# Minibinder design against a KTSC domain-containing protein

The target was a KTSC domain-containing protein from Betaproteobacteria.

Target sequence: MEQRPLRGGTLRAGAYDAREQRLELTFTDHSVRVFKGVPHEVWQRLLSAANPGAYFDDRIADEYPSQRGSPRASADARAKLDDLFGGPAAGED

Starting binder: SLKRIFLLKQLKMIEEVREELLEMFGVKEKEVEGFEIPSPEFKDYKPLMKYIDDYYDKYSPPYISEETQKAMAKMILVLLRNKKKEILKLLN

In silico complex, binder last:
Amino acid sequence: MEQRPLRGGTLRAGAYDAREQRLELTFTDHSVRVFKGVPHEVWQRLLSAANPGAYFDDRIADEYPSQRGSPRASADARAKLDDLFGGPAAGED
Amino acid sequence: SLKRIFLLKQLKMIEEVREELLEMFGVKEKEVEGFEIPSPEFKDYKPLMKYIDDYYDKYSPPYISEETQKAMAKMILVLLRNKKKEILKLLN
């Protein structure tokens, strides 16, 4: 699953799973919405939009079925945790 | 010293992650103070993160309950608190 920060409107971050065509969007209030059936092209357009929030409102919000998702720590926070505790792959065999 | 600078940077990272987890999951500091990790294996970072990652892979989507999300976050927060104590001891 590819994760990217997104800045624009109420968006904070997005993660995309091409195999499942699933787009997870994290909002500034930390809520998560999971959109189904999202083509990879739409994810690429969201990433490259000058205003991802506007793109979301215009092209995603009402175009794909969605459900409530589960928030998790950011990729940046996970990297800090792994560094502090020696990381998941750095330990003994 | 370089060792002291490194340890102070680790304290800063601990605080940054702690603040994110408290805010993101709506956890109050008092809830962490009274929280006991339910299994000895989860007192170690690697087994805990494997459990959490496996749980998210299996149960999200569609949704993990807020209670479960908070419990997993509190376990990480306890590990961060213990790491902070260790670092403070090394700085003394």

All structures and effects described here came from a prediction model, and no binding was measured.

## Step 1: M24E + Y63E

Binder M24, in helix 1, lay against target H30, P71, R72 and A73. Loop residue Y63 hydrogen-bonded to target R68 and packed along R68, G69 and S70. The pair of edits ranked far worse, and the model could not place the binder reliably. Charged glutamates may have been poor substitutes for these packing side chains, though either edit could have been responsible.

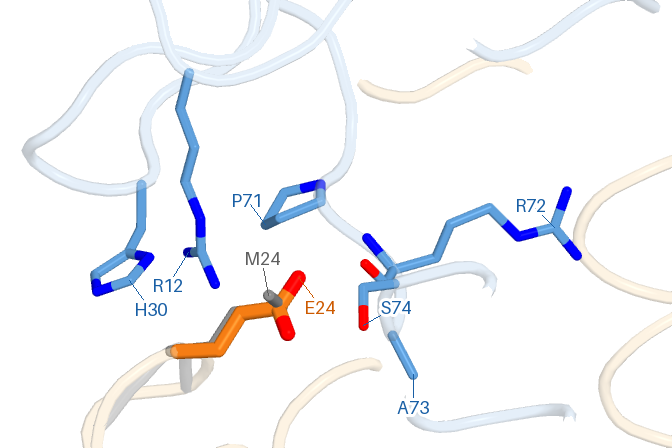
M24E on the parent's pose near target H30 and P71 to S74, with the old side chain gray, the new one orange and target residues blue. Each close-up shows one of several predicted models, with close polar atoms joined by dashes; the description keeps to bonds found in a majority of the models.

## Step 2: P62E

P62, in the same binder loop, only grazed target Q67, R68 and G69. Glutamate here was a large predicted loss. E62 also made little contact, while binder Y63 let go of R68 and binder Y56 lost its hydrogen bond to the target P71 backbone. The edit probably disturbed how the loop presented its neighbors.

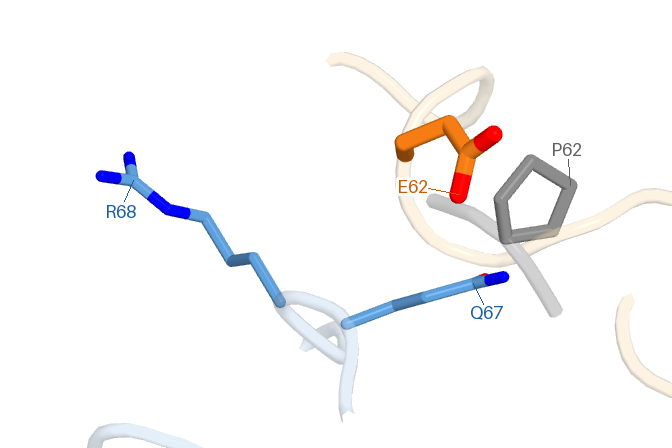
P62E beside target Q67 and R68.

## Step 3: M24I + P61Y

Binder M24 spanned target H30 and P71 to A73, and loop residue P61 rested on target R22. The variant was predicted to bind better and became the parent sequence. I24 kept only H30, but Y61 packed against target R22, V34 and Q67 and hydrogen-bonded to Q67. Binder S60 gained hydrogen bonds to target S70 and R72. The tyrosine's wider reach was a plausible cause, although neither edit was tested alone.

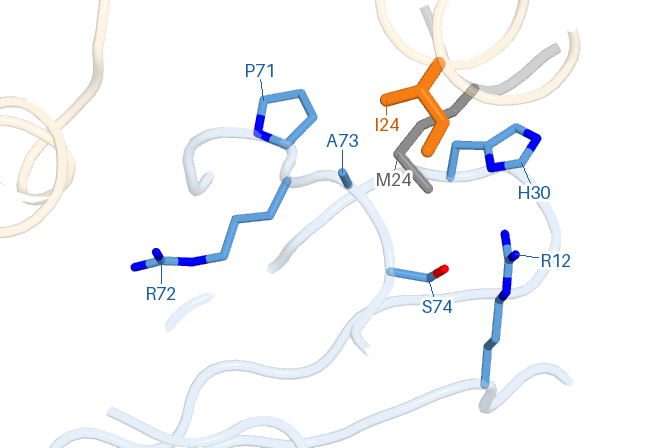
M24I with target R12, H30 and P71 to S74.

## Step 4: E20S

The binder's E20, in helix 1, hydrogen-bonded to both the side chain and backbone of target S74. With serine, the design was much less likely to bind, by the model. S20 hardly reached target A73, the binder shifted, and its E23 and I24 left target H30. Serine was probably too short to anchor the helix at S74.

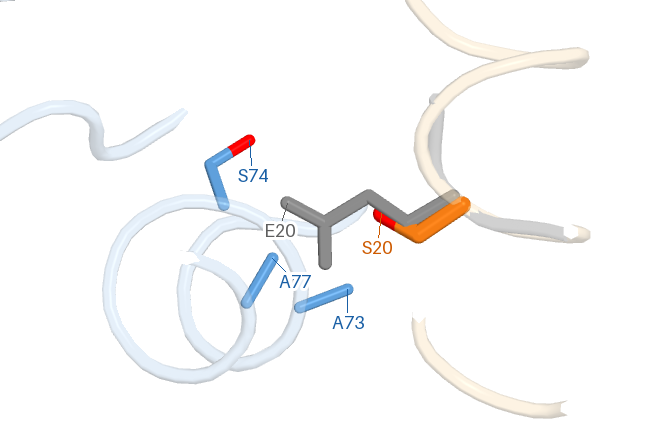
E20S near target A73, S74 and A77, with the old binder overlaid on the new pose.

## Step 5: E16Y + Y56M

Binder E16 in helix 1 formed a salt bridge with target K80. Y56 in helix 3 packed on target P71 and R72 and hydrogen-bonded to the P71 backbone. Together the edits were predicted to be strongly deleterious. Y16 still lay against K80 but offered no charge, and M56 only brushed P71 and R72. Either lost polar interaction could have mattered.

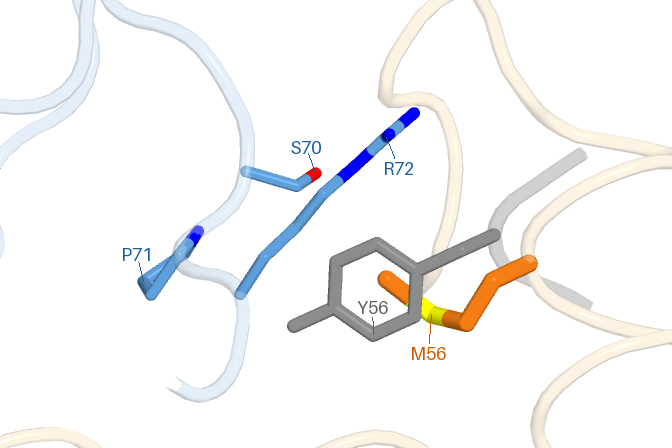
Y56M with target S70, P71 and R72.

## Step 6: Q10W + Y63Q

Q10, in binder helix 1, touched target L84, while Y63 covered target R68 to S70. A large predicted loss followed. W10 stayed on L84, but Q63 held no lasting contact, and binder S60 lost its hydrogen bonds to the target. Removing the ring at 63 was the likelier cause, though it was not isolated.

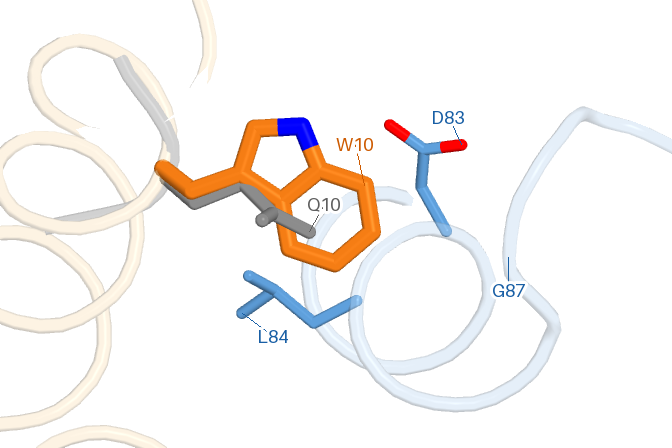
Q10W near target D83, L84 and G87, with the old binder overlaid on the new pose.

## Step 7: Y56F

This edit removed only the hydroxyl from binder Y56, which packed on target P71 and R72 and hydrogen-bonded to the P71 backbone. The design ranked far worse. F56 packed on target S70 and R72 without that bond, and binder S60 lost its bonds to those same residues. The hydroxyl apparently helped hold the target loop in register.

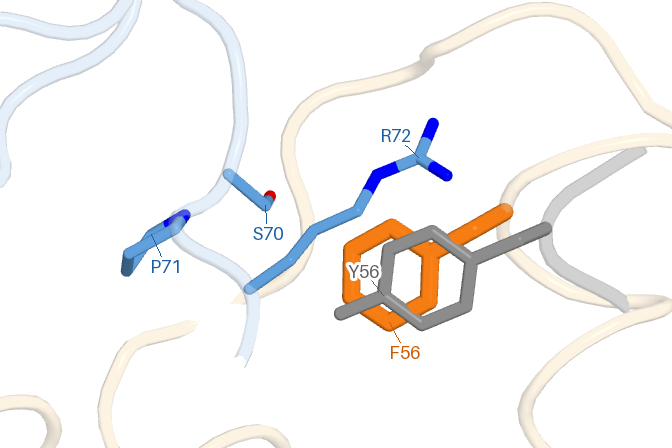
Y56F against target S70, P71 and R72.

## Step 8: L80W

Binder L80, in helix 4, nestled against target L81 and F85. The tryptophan variant was predicted to bind much worse. W80 scarcely met F85, and distant contacts with target H30 and S70 were lost too. The bulky ring probably did not fit this hydrophobic patch.

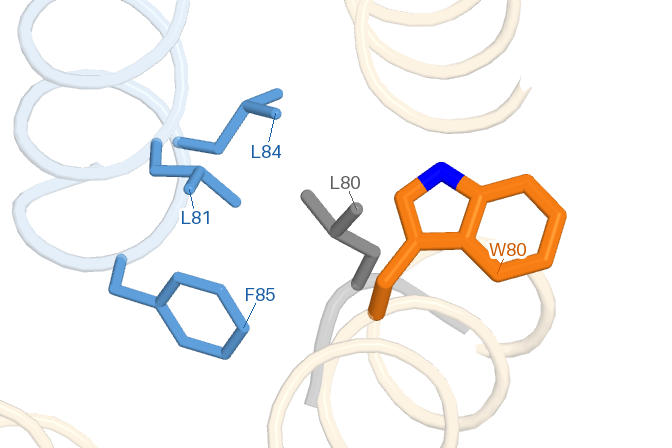
L80W with target L81, L84 and F85.

## Step 9: V17F

V17, in binder helix 1, sat against A77, K80 and L81 of the target helix. Phenylalanine was predicted to be highly deleterious, and no trustworthy arrangement of the complex emerged. The closely packed helices likely left no room for a ring.

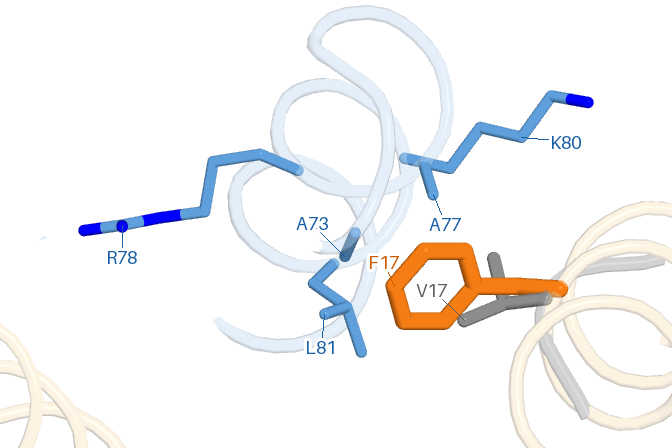
V17F on the parent's pose near target A77, K80 and L81.

## Step 10: P62V

In the parent sequence, the backbone of binder P62 hydrogen-bonded to target Q67. Valine gave a predicted gain and was carried forward. V62 itself made only glancing contact, but the backbone of binder Y61 now bonded to Q67, and that of S60 bonded to target R22 as S60 left S70 and R72. Binder Y56 also regained packing on S70. Branched, uncharged valine may have favored a loop shape that glutamate did not.

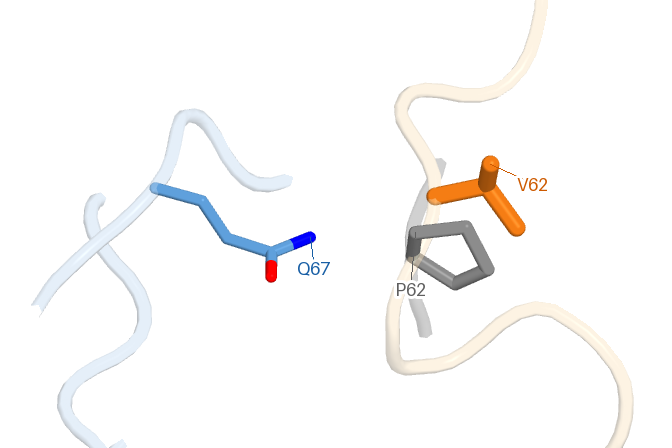
P62V beside target Q67.

## Step 11: Q10R + S60T

Binder Q10 lay on target L84, and the S60 backbone hydrogen-bonded to target R22. The combination ranked far worse. R10 added a salt bridge to target D83 and hydrogen bonds to the D83 and L84 backbone, whereas T60 packed on R22 without the bond. The contacts did not readily explain so large a drop.

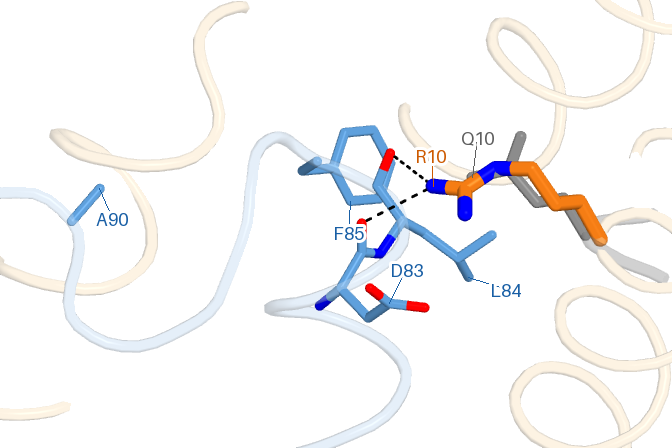
Q10R with target D83, L84 and F85.

## Step 12: E23R

E23, in binder helix 1, packed against target H30 and hydrogen-bonded to it. Reversing the charge made the design less likely to bind, by the model. R23 kept a hydrogen bond but lost the packing. A positive side chain may also have been unwelcome on this arginine-rich target surface.

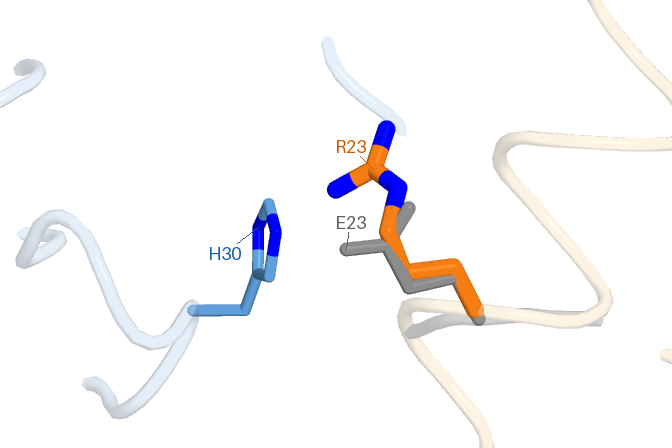
E23R beside target H30.

## Step 13: S60W

Binder S60 held target R22 through a backbone hydrogen bond. Tryptophan was a predicted loss. W60 packed on target R22 and V34 without that bond, and binder Y61 lost contact with target K36. The large ring may have crowded its neighbor.

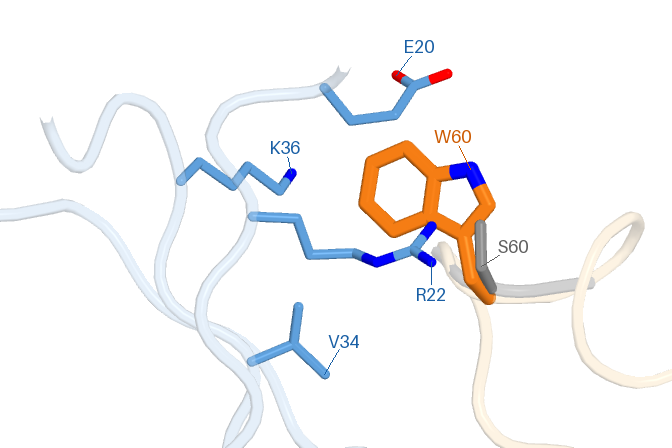
S60W among target E20, R22, V34 and K36.

## Step 14: Y61N + Q69V

Binder Y61 packed on target R22 and K36, hydrogen-bonded to target E20, and bonded to Q67 through its backbone. Q69, in binder helix 4, touched target P71. This variant was predicted to bind far worse. N61 retained only the backbone bond, and V69 fell almost out of reach of P71. Both smaller side chains gave up packing, so either could have caused the drop.

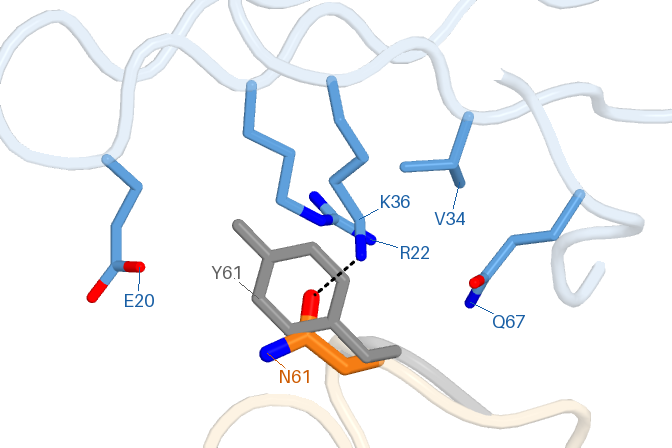
Y61N with target E20, R22, K36 and Q67.

## Step 15: S60P + Y63D

The binder's S60 backbone bonded to target R22, while Y63 hydrogen-bonded to target R68 and lay along R68 to S70. The result was a large predicted loss. Neither new residue kept a stable contact. Despite its complementary charge, aspartate did not engage R68, perhaps because it lacked tyrosine's reach and flat surface.

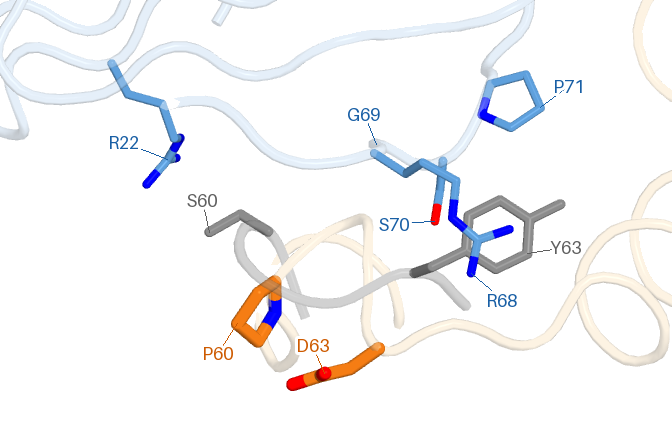
Y63D and S60P near target R22 and R68 to P71.

## Step 16: F6Y

F6, early in binder helix 1, had no consistent contact with the target. Tyrosine was predicted to be neutral and was not kept. Y6 just skimmed target G87 and P88, probably too far out on the rim to matter.

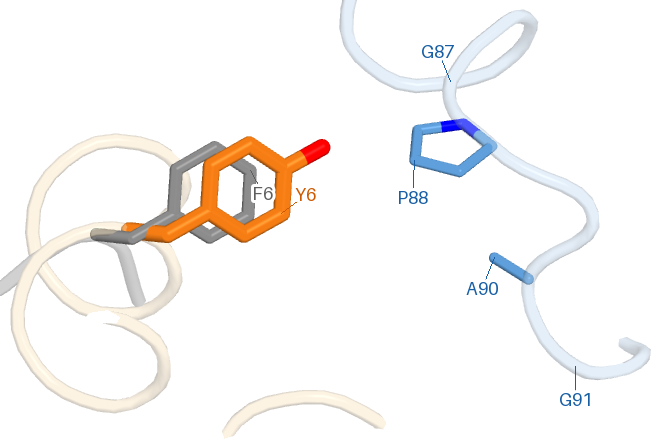
F6Y near target G87 and P88.

## Step 17: L80M

Binder L80 packed against target L81 and F85. Methionine ranked worse, though by less than tryptophan had. M80 reached the same residues, so the contacts did not explain the loss. Compact, branched leucine may have filled the space better than a flexible chain.

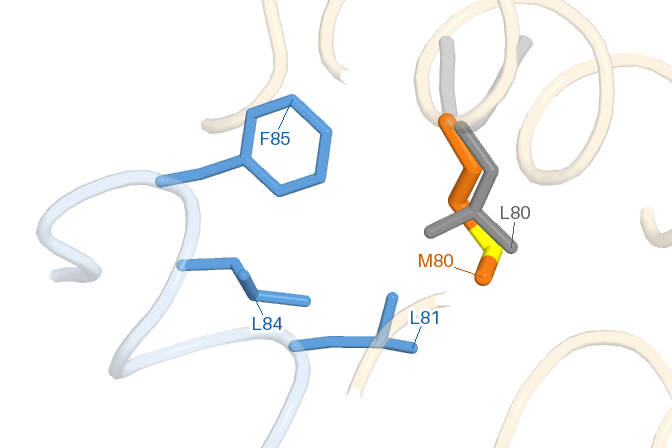
L80M against target L81, L84 and F85.

## Step 18: S60P

Proline alone replaced binder S60, whose backbone bonded to target R22. The variant ranked about the same, and the parent sequence was retained. P60 traded the bond for packing on R22, while binder Y56 and Y61 gained packing on target P71 and V34, respectively. The bond thus seemed dispensable, which pointed to Y63D as the main problem in step 15.

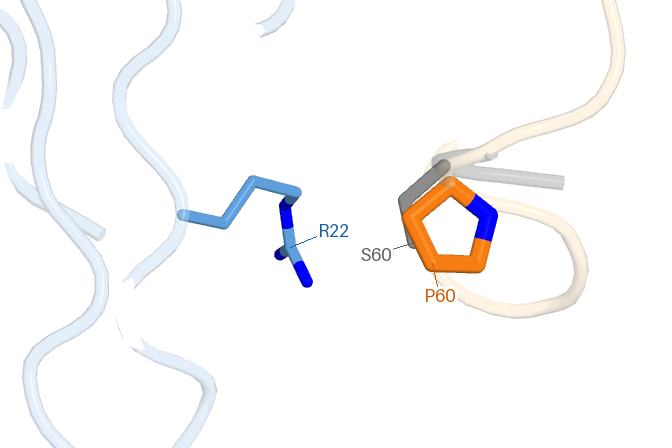
S60P beside target R22.

## Final design

The best design came from step 10 and carried M24I + P61Y + P62V. It ranked far better than the starting binder, with a confidently predicted interface.

Final binder: SLKRIFLLKQLKMIEEVREELLEIFGVKEKEVEGFEIPSPEFKDYKPLMKYIDDYYDKYSYVYISEETQKAMAKMILVLLRNKKKEILKLLN

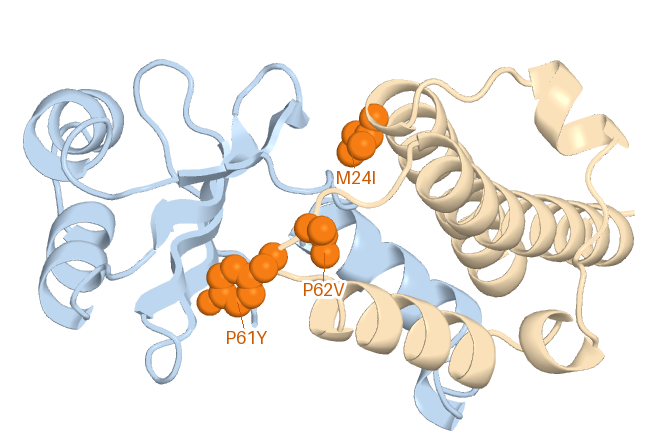
The final complex, with the target pale blue, the binder pale orange and the side chains changed from the start as orange spheres.

## What the target wants from a binder

On the target helix, the predictions favored compact hydrophobic side chains: binder V17 against A77, K80 and L81, and binder L80 against L81 and F85. Large rings at either position were strongly disfavored. Binder Y45 and the salt bridges from E16 to target K80 and D53 to target R78 also lined this helix, but were never tested individually.

Along target R68 to S74, the predictions favored side chains able to reach and hydrogen-bond: glutamate at binder position 20, tyrosine with its hydroxyl at 56, and tyrosine at 63, although 63 was only edited in pairs. Near target R22, H30 and Q67, the preferred binder residues were glutamate at 23, valine at 62 and, on evidence from paired edits, tyrosine at 61. Position 60 tolerated serine or proline better than bulky tryptophan.

The model argued against placing acids at binder 62 or 63 simply because target arginines were nearby, and against reversing the charge at 23.